Design review of a minibinder against a DUF469 family protein

The binder covers a glycine-rich strand of the target, along with a neighbouring loop of charged residues and a tryptophan-bearing stretch near the C-terminus. The target is a DUF469 family protein from an Acidobacteriota bacterium, possibly a single domain of it, and the binder has 75 residues. All structures here are computed, and every effect on binding is inferred from them rather than measured.

Target sequence: MGMVKSKLKRRLRKKFHLGEFQEFGFDVSVNFKKGNGEIQFDKFWNAFIGEIEKNGLVCGGGGDYNGWQVFVTSERKFASPTSSDKERIRIWLESCFEVENCKVGEFLDAWNDPKWNY

Starting binder: EEILAYPGIFALKGREIVKRAAERILKRVEKIAEKNIDYTPTIDSGGKTYTLDEARELLLSSEKPVIFNIVFEKQ

Here is the predicted structure of the unmutated complex.
Amino acid sequence: MGMVKSKLKRRLRKKFHLGEFQEFGFDVSVNFKKGNGEIQFDKFWNAFIGEIEKNGLVCGGGGDYNGWQVFVTSERKFASPTSSDKERIRIWLESCFEVENCKVGEFLDAWNDPKWNY
Amino acid sequence: EEILAYPGIFALKGREIVKRAAERILKRVEKIAEKNIDYTPTIDSGGKTYTLDEARELLLSSEKPVIFNIVFEKQ
Repeated sequence: MGMVKSKLKRRLRKKFHLGEFQEFGFDVSVNFKKGNGEIQFDKFWNAFIGEIEKNGLVCGGGGDYNGWQVFVTSERKFASPTSSDKERIRIWLESCFEVENCKVGEFLDAWNDPKWNY
Repeated sequence: EEILAYPGIFALKGREIVKRAAERILKRVEKIAEKNIDYTPTIDSGGKTYTLDEARELLLSSEKPVIFNIVFEKQ
């Protein structure tokens, strides 16, 4: 009796990334120091992607020479970054010569947060 | 002559959700192109030039990381 309802409900939870299938991520905003050029920016970007991948994470987003916005989440399905992952990325960014300041956001639902609708 | 640029662009490792975040940047590029008719976007990836629509399709369909350089050049 409950098995059939559980399969449909679980299947829908999995399809829509709800409950135990939620995935969380966090935004990262970066303001760059004045005077960085294309070559400096390319080196920074490649290093950032390397650091993200080293930690089992993925990211997407973009920016310009003034600033950056990216969203970071786990590379594995149905997994989320930990608070330690977030702190590690924040510290890495704060250590970068190119970065004037950065903001690391709170965890938010990577699939269902209202921000994805605007 | 000034060039508006989007030099750091993304770069997804197989996750649809981060592709949605990167697509928001392409939508912003599209809006910039609409407001600045004297400027033309040049979208490069891997030595090939793309239109905005082609770049969006590649970003959303790719199984591998995609990196675009997007530069607005004045006519």

The binder meets this surface with its first strand, its first helix and the loop between them. Each mutant is compared with the parent, meaning the best design so far, and all mutations are in the binder.

The first mutant is R15S. In the parent, this loop arginine forms a salt bridge with target E23, hydrogen bonds to the backbone of S74 and rests against V58 and K77. The mutant is less likely to bind, by the model, and is set aside. It cannot be placed on the target with confidence, probably because serine has neither the charge nor the reach for those polar contacts.

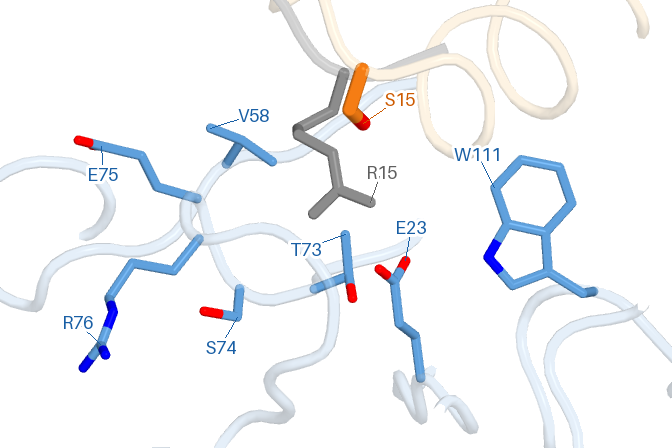
R15S near target E23, V58 and S74, with the old side chain gray, the new one orange and target residues blue. Dashes in these pictures mark polar contacts in a single prediction; some don't hold up in repeat predictions, and the text doesn't count them.

G8P and F10Y both alter the first strand, where G8 makes a backbone hydrogen bond to target W68 and F10 lies against C59, G60, W68 and V70. The pair scores below the parent, with no reliable pose. Proline lacks a backbone NH and fits poorly within a strand, which makes it a plausible cause, but the two effects are not separated.

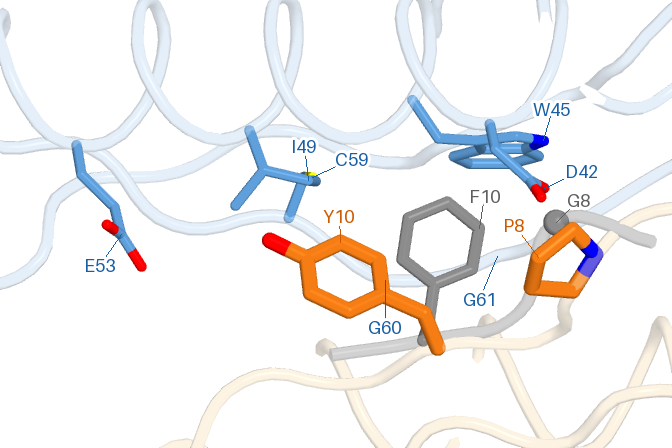
G8P and F10Y with target W45, I49, E53 and C59 to G61.

F10L with R15D replaces that same ring and the arginine paired with target E23. This mutant comes out behind in the prediction, and its position on the target is uncertain. Aspartate would bring a negative charge toward E23, while leucine offers less surface than phenylalanine; either could contribute.

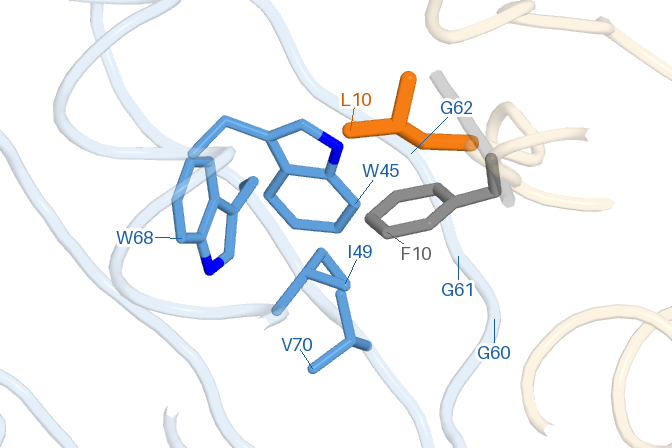
F10L beside target W45, I49, W68 and V70.

Next come P7W and I17P. The strand residue P7 touches target F41, D64 and Y65, and I17, in the first turn of the helix, touches A110, W111 and W116. The change is expected to enhance affinity greatly, and the mutant becomes the parent. W7 lies over target G63 and D64, and P17 meets F71, A110 and W111. Binder A5 and Y6 lose contacts and L12 gains target I49. More tellingly, the strands now pair backbone to backbone, binder G8 with target G63 and binder F10 with target G61. Removing a strand proline may permit this pairing, while proline is comfortable at the start of a helix, though neither mutation is tested alone.

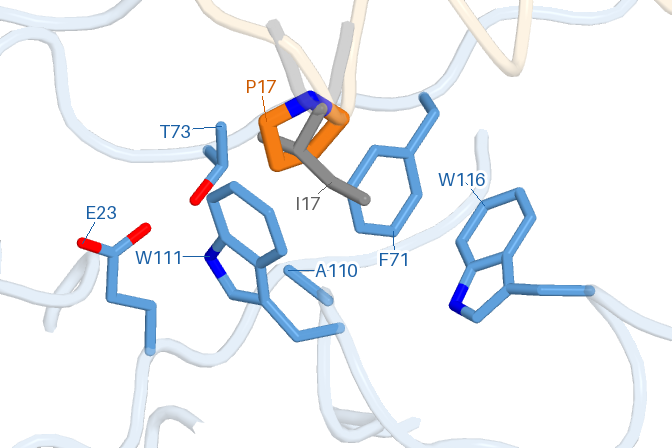
I17P among target F71, A110, W111 and W116.

R15Q and P17L are made together. R15 now reaches target E75 and the backbone of R76 as well as its earlier partners, and P17 sits against F71, A110 and W111. The mutant ranks far worse, so the parent stays. Q15 holds no lasting contact, L17 keeps A110 and W111 but misses F71, and binder F10 leaves target W68. Losing the arginine's network is a likely part of the cost, in keeping with R15S.

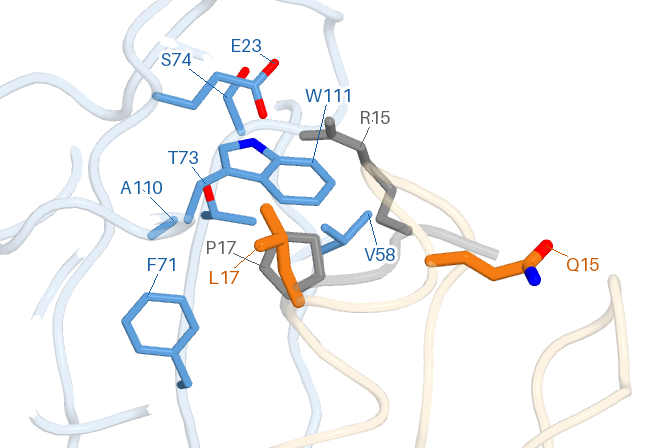
R15Q and P17L with target E23, S74, F71 and W111.

In L12G with I37P, the loop leucine being replaced touches target I49, V58 and C59 and shares a backbone hydrogen bond with C59, while I37 has no stable contact. The pair scores above the parent and is carried forward. G12 keeps only the backbone bond, P37 stays off the target, and binder F10 loses target G60, W68 and V70. These contacts do not explain the gain, which might come from the shape of the binder's loops.

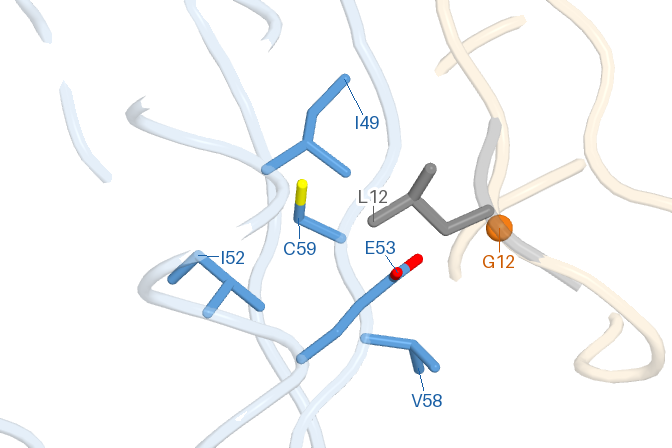
L12G near target I49, E53, V58 and C59.

G12V and R24K follow. G12 offers only its backbone bond to target C59, and the helix residue R24 leans on target W116, near the like charge of K115. The model expects this combination to reduce affinity, and it is dropped. V12 keeps the bond and adds target I49 and E53, and binder F10 gains contacts, but K24 leaves W116 and only grazes K115. Arginine's flat end may suit the tryptophan better, or a branched residue may strain the loop.

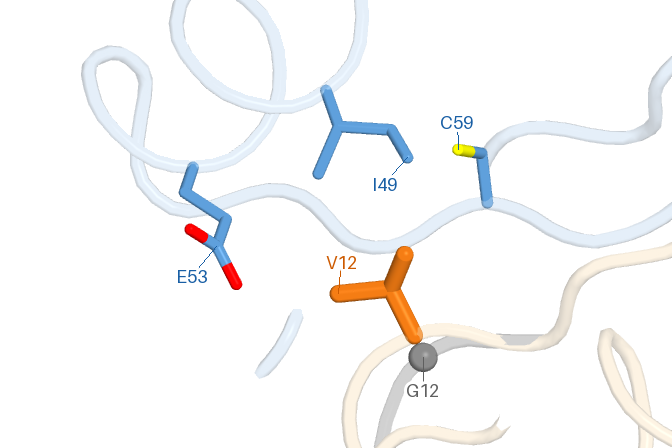
G12V beside target I49, E53 and C59.

K27M changes a helix residue that has no regular partner on the target. The mutant ranks about level with the parent, which is retained. M27 reaches target Y118 while binder Y6 loses target F41, so the added contact at the rim appears to bring no net benefit.

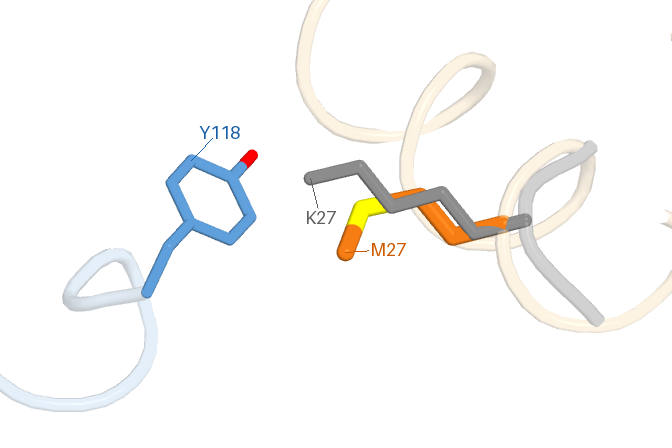
K27M next to target Y118.

F10D is paired with P17Y. In this parent F10 touches target I49 and C59 and bonds to the backbone of G61, and P17 touches A110 and W111. The mutant falls far behind in the prediction and yields no trustworthy pose. A carboxylate among hydrophobic residues would be costly, and tyrosine may be too bulky at position 17.

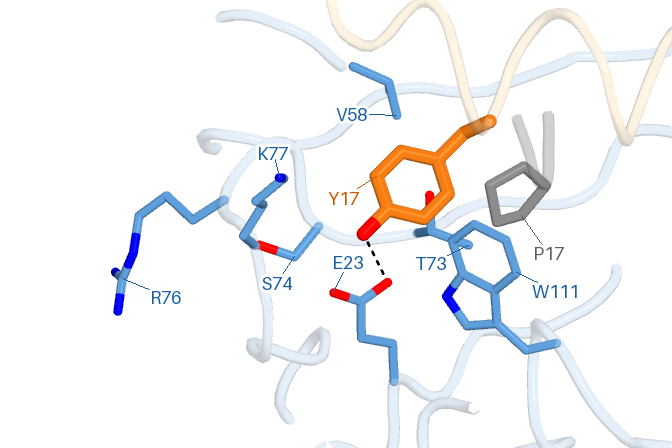
P17Y with target E23, V58, T73 and W111.

Y6K replaces a strand tyrosine resting on target F41 and Y65. By the model, this mutant is more likely to bind, and it takes over as parent. K6 keeps Y65, and binder F10 gains target F48, G60 and G61. The strand may seat better, and lysine may suit the nearby acidic target residues E38 and D42, although no salt bridge appears.

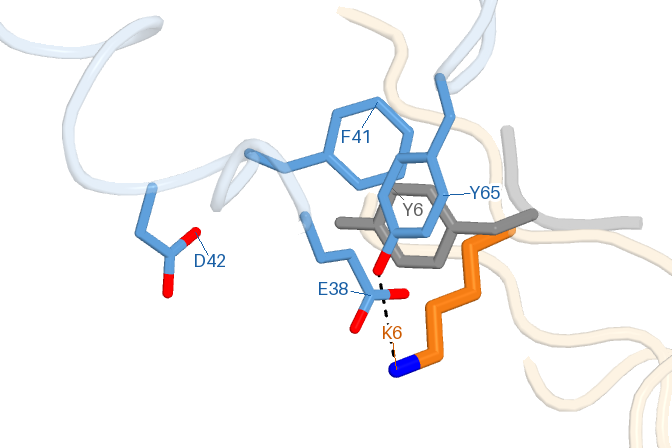
Y6K near target E38, F41, D42 and Y65.

A11Y enlarges a strand residue that only brushes target C59 and G60. Predicted affinity is essentially unchanged, and the mutation is not kept. Y11 merely skims I49, C59 and G60, suggesting that this side chain has little to grip. New contacts from binder F10 to target G62 and binder K13 to target E53 bring no evident gain.

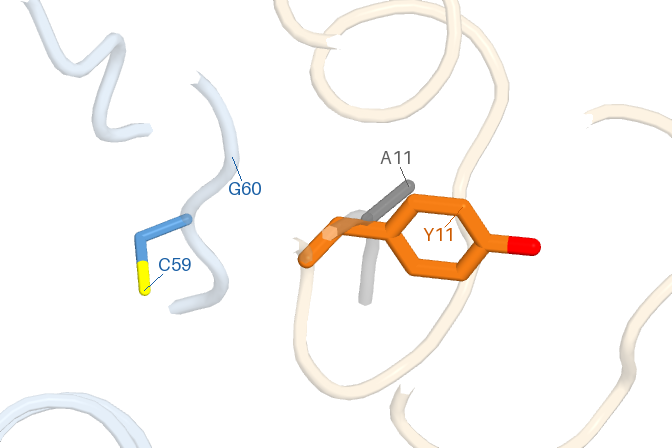
A11Y beside target C59 and G60.

F10L now comes with I25L. F10 occupies a pocket lined by target W45, F48, I49, W68, V70 and C59 to G61, and the helix residue I25 covers G61 and G62. The mutant ranks worse and is discarded. L25 makes the same contacts as isoleucine, whereas L10 keeps the backbone bond but loses its packing against F48 and G61. Poorer filling of the pocket is a likely reason, even though binder K13 gains target E53 and a salt bridge to E75.

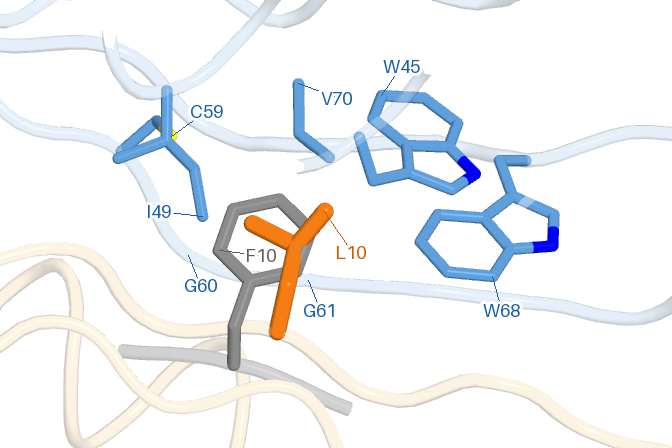
F10L among target W45, I49, W68 and V70.

E16H alters a helix residue lying against target W111. It scores much the same as the parent, which stands. Histidine also lies against W111, so trading the acid for a small ring seems to matter little.

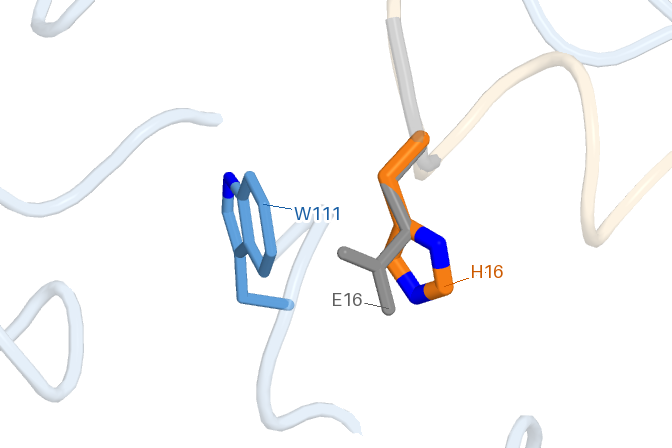
E16H against target W111.

F10Y and E16F change the pocket phenylalanine and that same glutamate on target W111. Together they come out ahead in the prediction and form the new parent. Y10 touches fewer pocket residues, keeping target W45, I49 and C59 and the backbone bond to G61, but adds a hydrogen bond to E53. F16 rests on W111. Either the new bond or the hydrophobic ring could account for the gain. Tyrosine at position 10 is evidently acceptable here, which casts more suspicion on G8P in the earlier pairing.

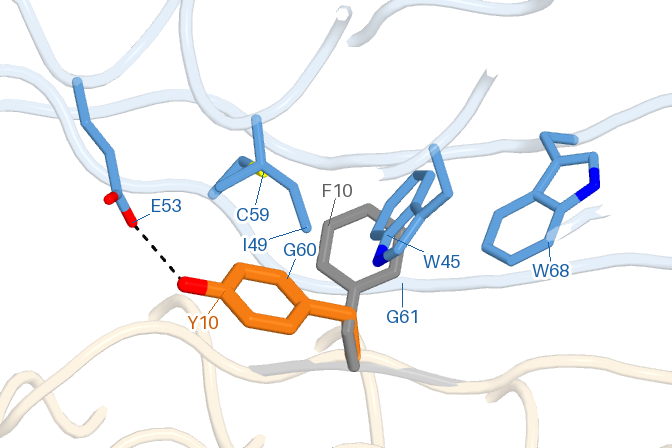
F10Y with target W45, I49, E53 and C59.

F16Y adds a hydroxyl to the ring on target W111. The model sees little difference, so F16 remains. Y16 makes the same contact, and its hydroxyl apparently finds no partner.

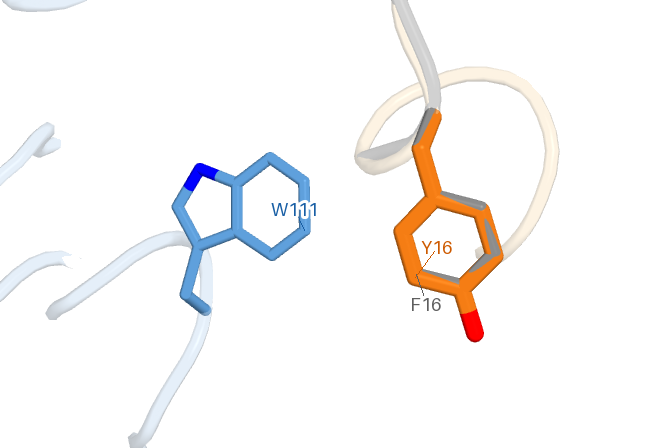
F16Y against target W111.

W7P and Y10F restore two starting residues, removing the tryptophan over target G63 and D64 and the hydroxyl bonded to E53. The mutant scores far below the parent and is not adopted. P7 only grazes G63 and D64, and F10 regains F48, W68 and V70 but has no bond to E53. Binder K6 picks up target E38, while binder R15 loses its bond to target R76. The result supports W7 and Y10 as a pair without dividing the credit.

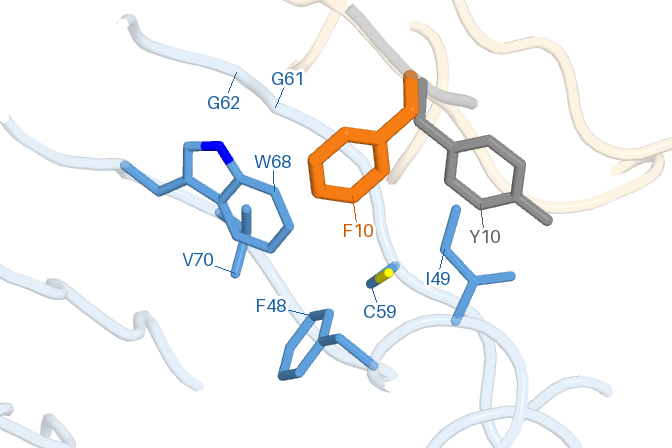
Y10F among target F48, I49, W68 and V70.

The best design overall carries Y6K, P7W, F10Y, L12G, E16F, I17P and I37P. It ranks far better than the starting binder, and its interface is predicted with confidence.

Final binder: EEILAKWGIYAGKGRFPVKRAAERILKRVEKIAEKNPDYTPTIDSGGKTYTLDEARELLLSSEKPVIFNIVFEKQ

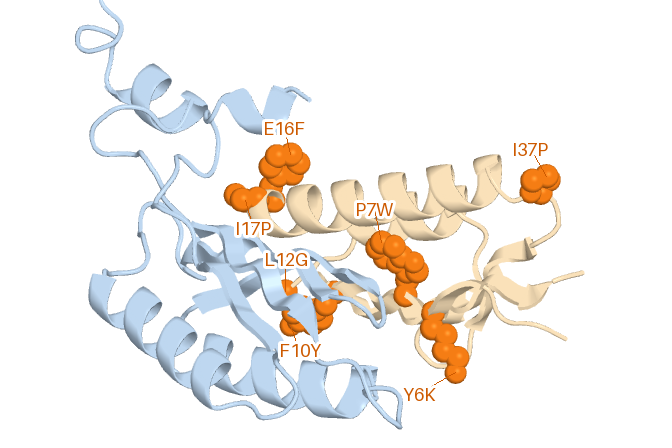
The final complex, with the target pale blue, the binder pale orange and the side chains that differ from the start as orange spheres.

The predictions favor a binder strand that pairs with the target's glycine-rich strand, through backbone bonds from binder positions 8, 10 and 12 to target G63, G61 and C59. Along it they favor lysine over tyrosine at 6, tryptophan at 7, glycine at 12 and an aromatic ring at 10, with tyrosine able to reach target E53. Arginine at 15, paired with target E23 and the backbone of S74 and R76, has the most direct support. On the helix, the favored design has a ring at 16 and a compact proline at 17 against target W111, arginines at 20 and 24 on target W116, and hydrophobic V18 and I25 over the target's strand.

The changes to avoid are replacing R15 and, on the evidence of paired mutations only, proline at 7 or 8, leucine or aspartate at 10, valine at 12 with lysine at 24, and leucine or tyrosine at 17. Tyrosine at 11 and methionine at 27 bring no predicted gain, and extra contacts alone are a poor guide to how a design ranks.